The target is a BLUF domain-containing protein from Sphingomonadales.

Target sequence: MLQIVYISTATGTVDTAAILTTSRRNNARDGLTGLLYTNGKRFLQVLEGDIANVERALGRIDADPRHRAMVVLSSRDVNAREFGGWAMAERVAGDDGDAFVARVRALVAQASPSVRATFDGFVQLHRAA

Starting binder sequence: DEEIEKELVKIKAMARFFGAENDDPVELEYEYDEDTNILIALVKINGEPSGLEISFDFDEEIFRPRRLN

Modelled complex:
Amino acid sequence: MLQIVYISTATGTVDTAAILTTSRRNNARDGLTGLLYTNGKRFLQVLEGDIANVERALGRIDADPRHRAMVVLSSRDVNAREFGGWAMAERVAGDDGDAFVARVRALVAQASPSVRATFDGFVQLHRAA
Amino acid sequence: DEEIEKELVKIKAMARFFGAENDDPVELEYEYDEDTNILIALVKINGEPSGLEISFDFDEEIFRPRRLN
Repeated sequence: MLQIVYISTATGTVDTAAILTTSRRNNARDGLTGLLYTNGKRFLQVLEGDIANVERALGRIDADPRHRAMVVLSSRDVNAREFGGWAMAERVAGDDGDAFVARVRALVAQASPSVRATFDGFVQLHRAA
Repeated sequence: DEEIEKELVKIKAMARFFGAENDDPVELEYEYDEDTNILIALVKINGEPSGLEISFDFDEEIFRPRRLN
């Protein structure tokens, strides 16, 4: 199965609750698991599943005018899922930064070193800013 | 080298993600170490060093962002 990691940037104000609802529905339908991190402007996602469904989802994301500058950081063929389901982690101003970092680390704990390093580095550096 | 250029595109995207709150210009000062097979990039924002380093290990295929200060 295919696992991808990508980043992207919103072109305007995003409704993260709507993103969560739509993504949860679509990913459940297509058998896609992973994690979406966002701070409301920037997106970092790992997405895994059947190759055809992952590529289709990536195509929809790339074509969506609500965000831009999509860059695929990695694309790997994996033997088994590294995530039990699909989840979203949203960094909101004023949140407990330590609790948020701990949650992200728990969500990626069973992932490959590459996925863990990317998400860990991202949440640690972004917390300080 | 084409492989280095591909990873620099990704590093620049990550640099914007970590360091640039606006559409500020991002530049990379990079060096490839043939002995370790690691690409190391220092991130400049608005022409100034930002204190952010992003490296890519070609053997392990791992990105390692870190703060230098």

All structures and effects described here come from computational prediction, not measurement, and real binding may differ.

The first step, R67E, is predicted to be harmless. Position 67 lies in the binder's fourth strand, where arginine only grazes the target's L125. Glutamate grazes the same residue, along with A128. Reversing the charge probably matters little because neither side chain has a charged partner on the target. With nothing gained, the starting design remains the parent, the best design so far and the one on which the next mutations are made.

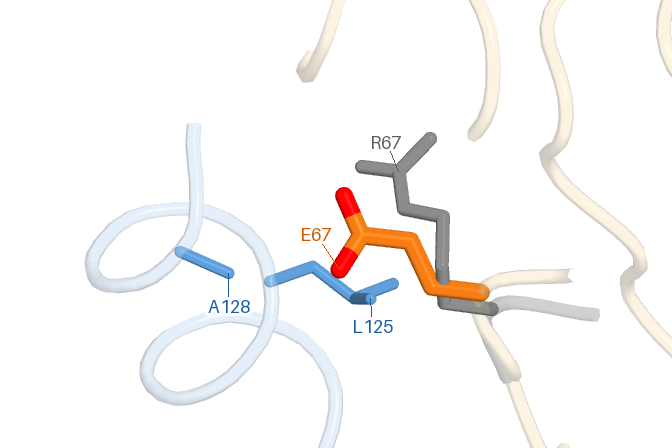
R67E beside the target's L125 and A128, with the old side chain in gray, the new one in orange and target residues in blue. Each close-up shows one of several predicted models, with close polar atoms joined by dashes; the description keeps to bonds found in a majority of the models.

E31T+I62V leaves predicted binding about where it was. Position 31, in the binder's first strand, makes no lasting contact with the target as either glutamate or threonine. In the fourth strand, I62 rests against the target's S114, and valine, one carbon smaller, does the same. That contact seems to tolerate a small trim. The parent is unchanged.

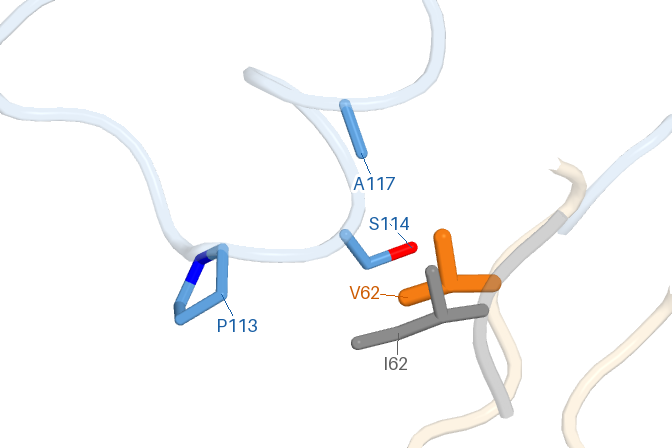
I62V with the target's P113, S114 and A117.

Next comes M14L+P65L, which is predicted to be neutral. In the binder's first helix, M14 lies against the target's L73, and leucine extends that hydrophobic contact to I7 and F122. In the fourth strand, P65 covers the target's G121 and L125, while leucine keeps only L125. A gain at one site may offset a loss at the other, or neither may matter much. Both mutations are dropped.

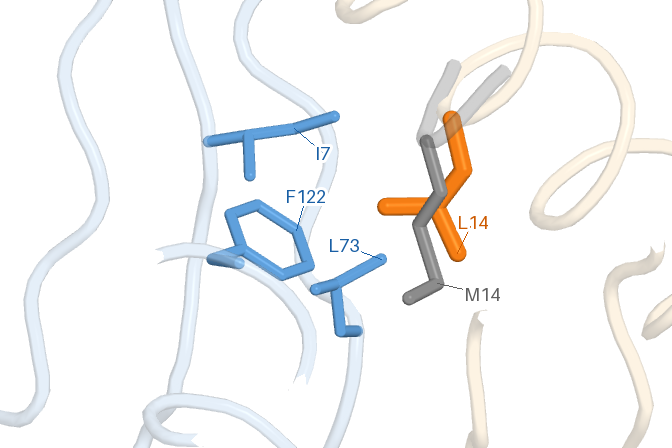
M14L among the target's I7, L73 and F122.

L52F+E61M makes no real difference to predicted binding. The larger phenylalanine at 52, in the third strand, turns a glancing touch on the target's L125 into proper packing. Meanwhile, the backbone hydrogen bond from the binder's E61 to the target's S114 disappears, and methionine merely brushes that serine. This could be another even trade, and the parent stays.

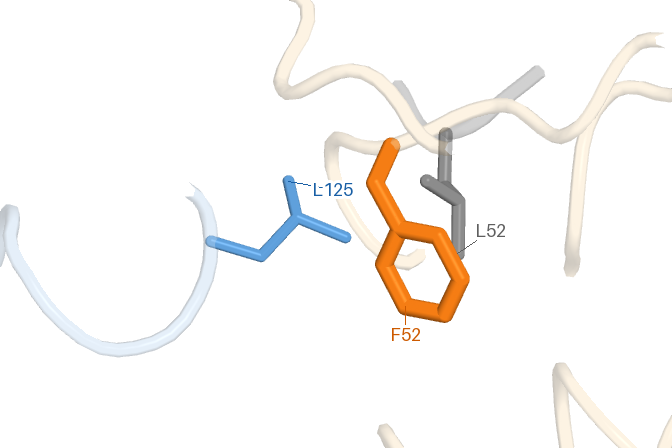
L52F next to the target's L125.

The conservative pair R16K+R66H is also predicted to be harmless. Position 16, in the first helix, stays positively charged and only skims the target's R42 either way. Histidine at 66, in the fourth strand, gives up arginine's faint contact with the target's L125, and the binder's neighboring P65 stops packing there too. Neither arginine appears essential, but the replacements offer no advantage and are not kept.

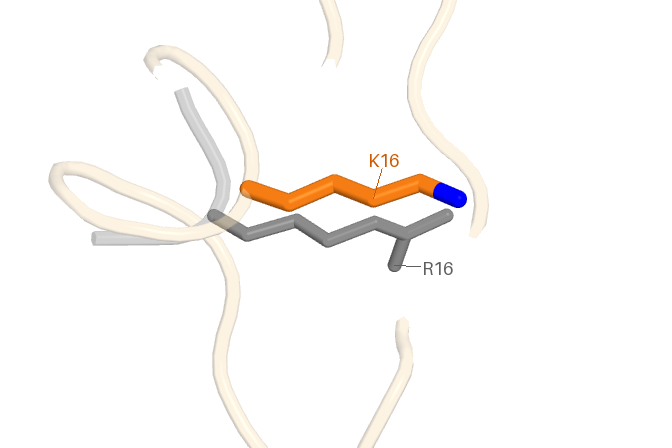
R16K, with no target residue close enough to be drawn.

G19S is predicted to improve binding. This position sits in the loop just after the first helix, where glycine has no consistent contact with the target. Serine comes lightly against the target's R42, and the binder's F17 adds the target's Y37 to the residues it touches. Serine is less flexible than glycine and carries a hydroxyl suited to polar surroundings, so it may steady the end of the helix and help seat F17. The G19S design becomes the parent.

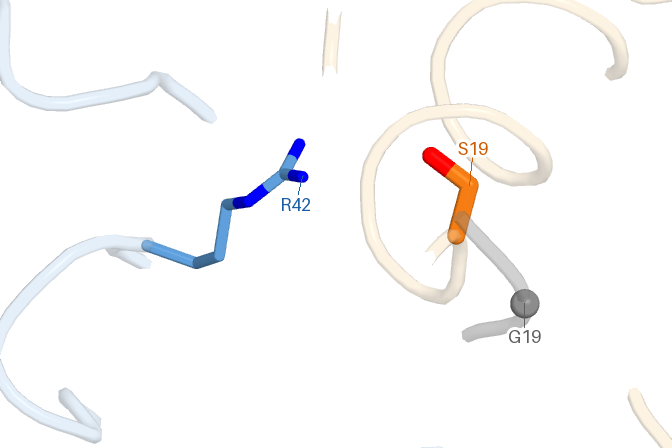
G19S alongside the target's R42.

S19I+I62V is predicted to impair binding. Isoleucine at 19 loses serine's light contact with the target's R42. At 62, where isoleucine in this parent meets both P113 and S114 of the target, valine reaches only S114. Since I62V was tolerated in an earlier pair, the bulky, nonpolar residue at 19 is the likelier cause, though the shorter valine could contribute. The parent keeps S19 and I62.

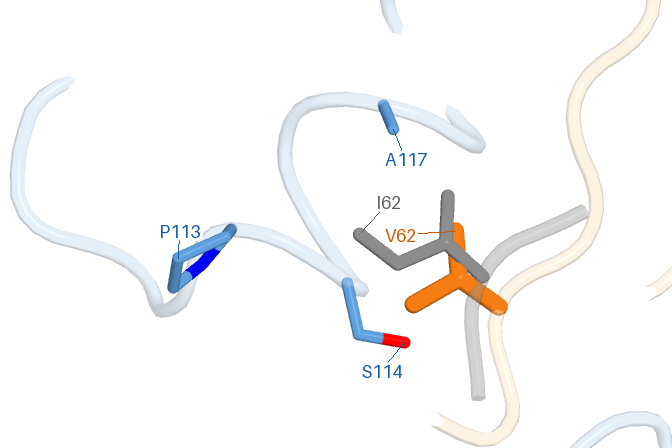
I62V near the target's P113, S114 and A117.

K10F+A20V is predicted to be very harmful, to the point that the binder can no longer be placed reliably on the target. In the parent, K10 of the first helix lays its long side chain against the target's V71 and L73 and hydrogen bonds to the L73 backbone. Phenylalanine is hydrophobic enough for those neighbors, but its ring cannot donate that bond. A20 has no persistent target contact in this parent, although a branched valine might disturb its loop. Either mutation could be responsible, and both are discarded.

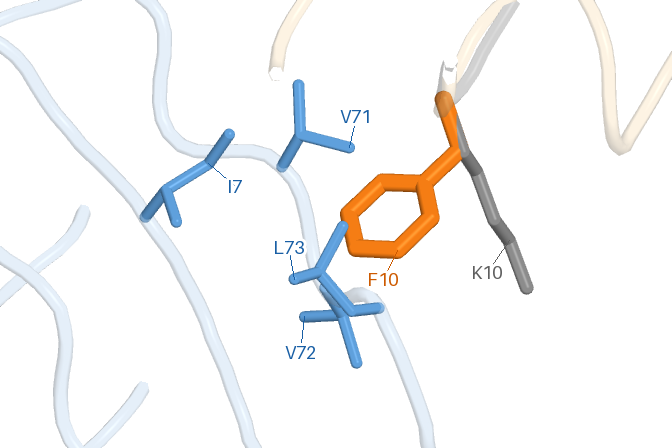
K10F, with the variant laid onto the parent's pose, beside the target's I7, V71, V72 and L73.

With F17L+F18L, predicted binding gets worse. The binder's F17, in the first helix, is surrounded by the target's I7, Y37, R42, F43, L44, F122 and H126. Leucine holds on to just I7, R42 and F122. Next door at 18, leucine retains phenylalanine's contacts with the target's F122 and L125. The lost contacts suggest that this largely hydrophobic pocket needs a full aromatic ring at 17, but the two mutations are not tested separately. The parent keeps both rings.

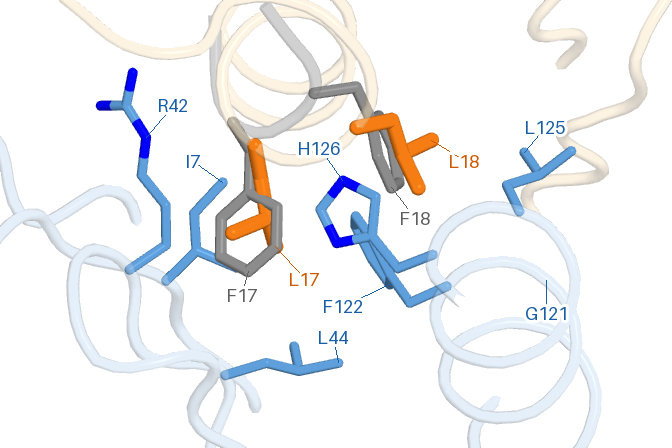
F17L+F18L against the target's I7, R42, L44, G121, F122, L125 and H126.

A13V+R66L is predicted to impair binding severely, and no trustworthy arrangement of the complex emerges. In the parent, A13 points from the first helix at the target's V71, while R66 only brushes the target's L125. Position 66 has already accepted histidine, so suspicion leans toward 13. Where a methyl group already reaches the target, there may be no room for a branched side chain. The pair is set aside.

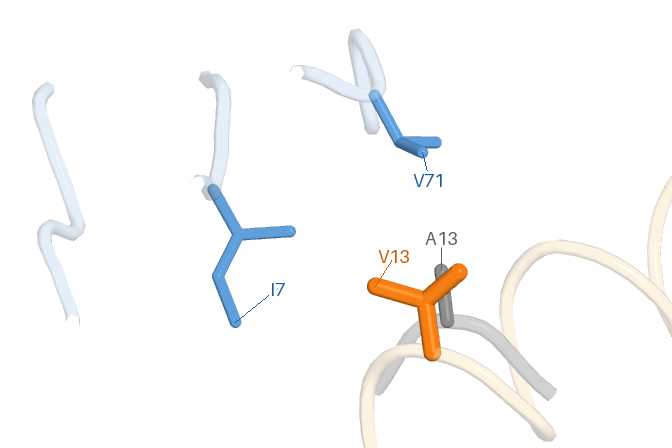
A13V by the target's I7 and V71.

P65Q is predicted to be helpful. Glutamine lies against the same target helix residues as proline does in this parent: G121, F122 and L125. Elsewhere, the binder's K10 loses its contact with V71 and F17 loses L44, so the contacts do not explain the gain. One possibility is that removing proline's rigid ring lets the fourth strand settle better, although leucine here, paired with M14L, brought no benefit. Q65 joins S19 in the new parent.

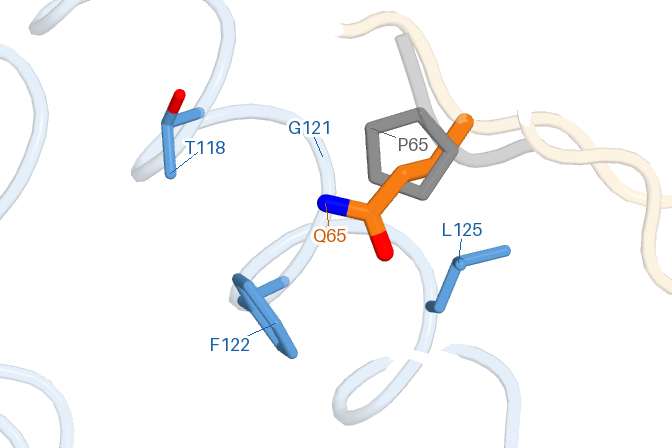
P65Q facing the target's T118, G121, F122 and L125.

F18Y+R67E is predicted to strengthen binding. Tyrosine preserves the ring's packing against the target's F122 and L125, gives up H126, and adds a hydrogen bond to the backbone of G121. Glutamate at 67 grazes the target's L125 much as arginine did, and the binder's K10 regains V71. R67E alone was neutral on the starting design, which points to the tyrosine as the probable source of the gain: its hydroxyl finds a polar partner at the edge of a hydrophobic patch. Both mutations are carried forward.

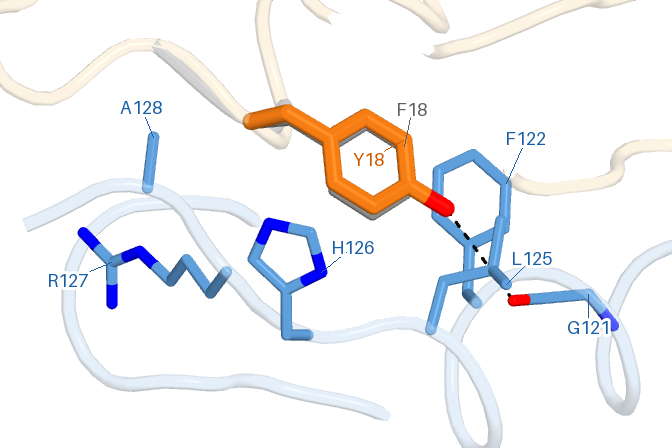
F18Y with the target's G121, F122, L125, H126, R127 and A128.

The following step, P25E+S50T, is predicted to improve binding. Both positions are in binder loops, and neither holds a contact with the target before or after. The only shift at the interface is that the binder's F63 no longer packs against the target's L73, which hardly accounts for an improvement. The effect may come through the binder's own fold or loop geometry, and it cannot be assigned to either mutation. Both enter the parent.

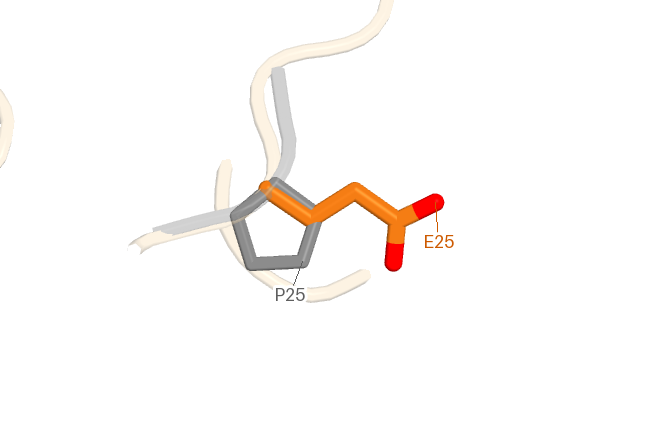
P25E, which has no target residue near enough to be shown.

Q65V is predicted to be strongly harmful. Valine still touches the target's G121 and L125 but no longer reaches F122, and a new contact between the binder's L52 and the target's L125 does not make up for it. Valine is short and branches right next to the backbone, so it may fit this spot less well than the long, flexible glutamine. The lost F122 contact may not be the whole story, since leucine also lacked it in a neutral pair on the starting design. Q65 stays.

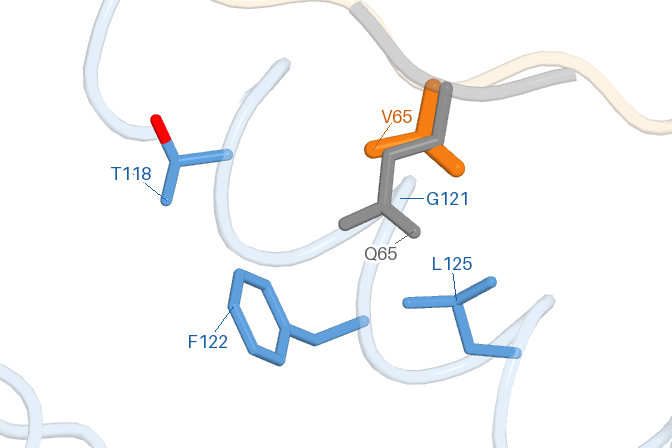
Q65V opposite the target's T118, G121, F122 and L125.

Predicted binding drops sharply with A13M+E67F. Methionine at 13 touches more of the target than alanine, adding I7 and A69 to V71. Phenylalanine at 67 lies against the target's L125, as glutamate does in this parent. More contact is not necessarily a better fit, and the long methionine may crowd the helix away from its preferred position. That would agree with the A13V result, though each enlargement of A13 comes with a second mutation. The parent is retained.

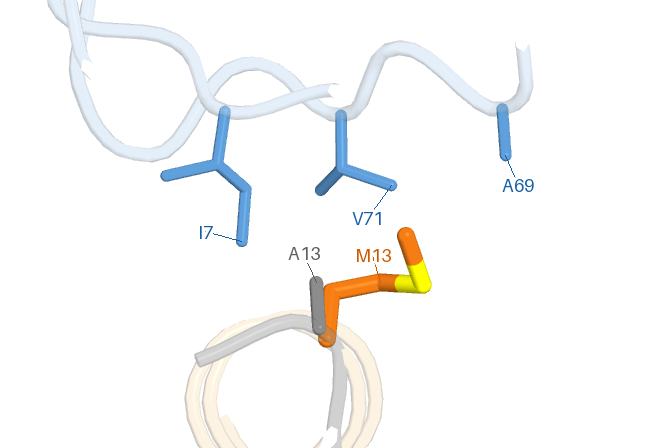
A13M among the target's I7, A69 and V71.

E61D+F63W is predicted to weaken binding greatly, even though the contacts at both fourth-strand positions look unchanged. Aspartate keeps the backbone hydrogen bond to the target's S114, and tryptophan skims the target's L73, A117 and T118 just as phenylalanine does. The losses appear elsewhere in the binder: M14 leaves the target's I7, Q65 leaves F122, and S19 loses its backbone hydrogen bond to R42. The larger tryptophan may nudge the whole binder out of place, though a role for the aspartate cannot be excluded. Neither mutation is kept.

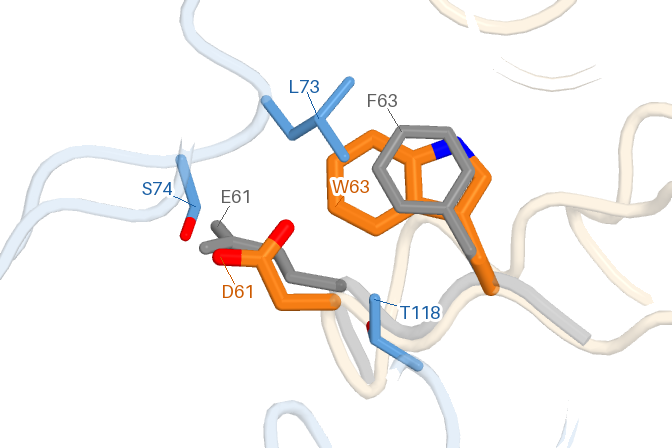
E61D+F63W near the target's L73, S74 and T118.

The best design overall is therefore the parent carrying F18Y+G19S+P25E+S50T+P65Q+R67E. It is predicted to bind far better than the starting design, with a confidently modelled interface.

Final binder sequence: DEEIEKELVKIKAMARFYSAENDDEVELEYEYDEDTNILIALVKINGEPTGLEISFDFDEEIFRQRELN

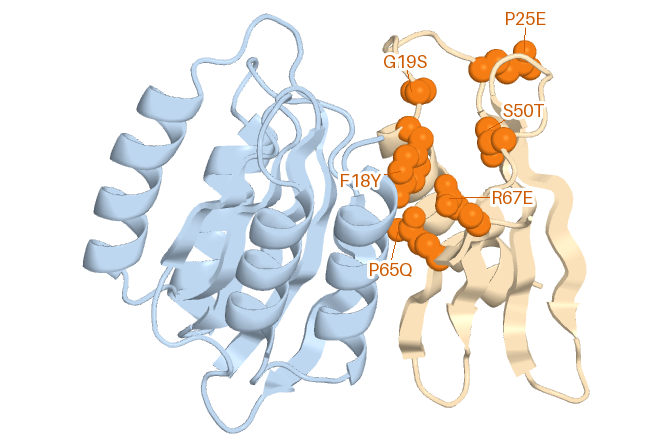
The final complex, with the target in pale blue, the binder in pale orange and the side chains that differ from the start as orange spheres.

Against this target, the predictions favor a binder whose first helix fills the hydrophobic surface formed by the target's strands and the helix bearing F122. The centerpiece is an aromatic ring at binder position 17, touching the target's I7, Y37, R42, F43, L44 and F122. Around it, the favored residues are a lysine at 10 that hydrogen bonds to the target's L73 backbone, a small alanine at 13 facing V71, and methionine or a similar hydrophobe at 14. Tyrosine suits 18, against the target's F122 and L125, although its hydrogen bond to G121 does not persist in the final model.

In the loop after the helix, the predictions favor a small polar residue at 19. In the final model, S19 and the backbone of R16 hydrogen bond to the target's R42, while N22 and the backbone of A20 do so to K41. Along the fourth strand, the backbone of E61 and the side chain of I62 hold the region around the target's S114, and glutamine is preferred at 65, across G121, F122 and L125. Position 67 accepts either charge.

The clearest thing to avoid is valine at 65. With less certainty, because these mutations came in pairs, the predictions also disfavor enlarging A13 or F63, shrinking F17, replacing K10 with an aromatic ring, and putting a bulky hydrophobe in the loop at 19 or 20.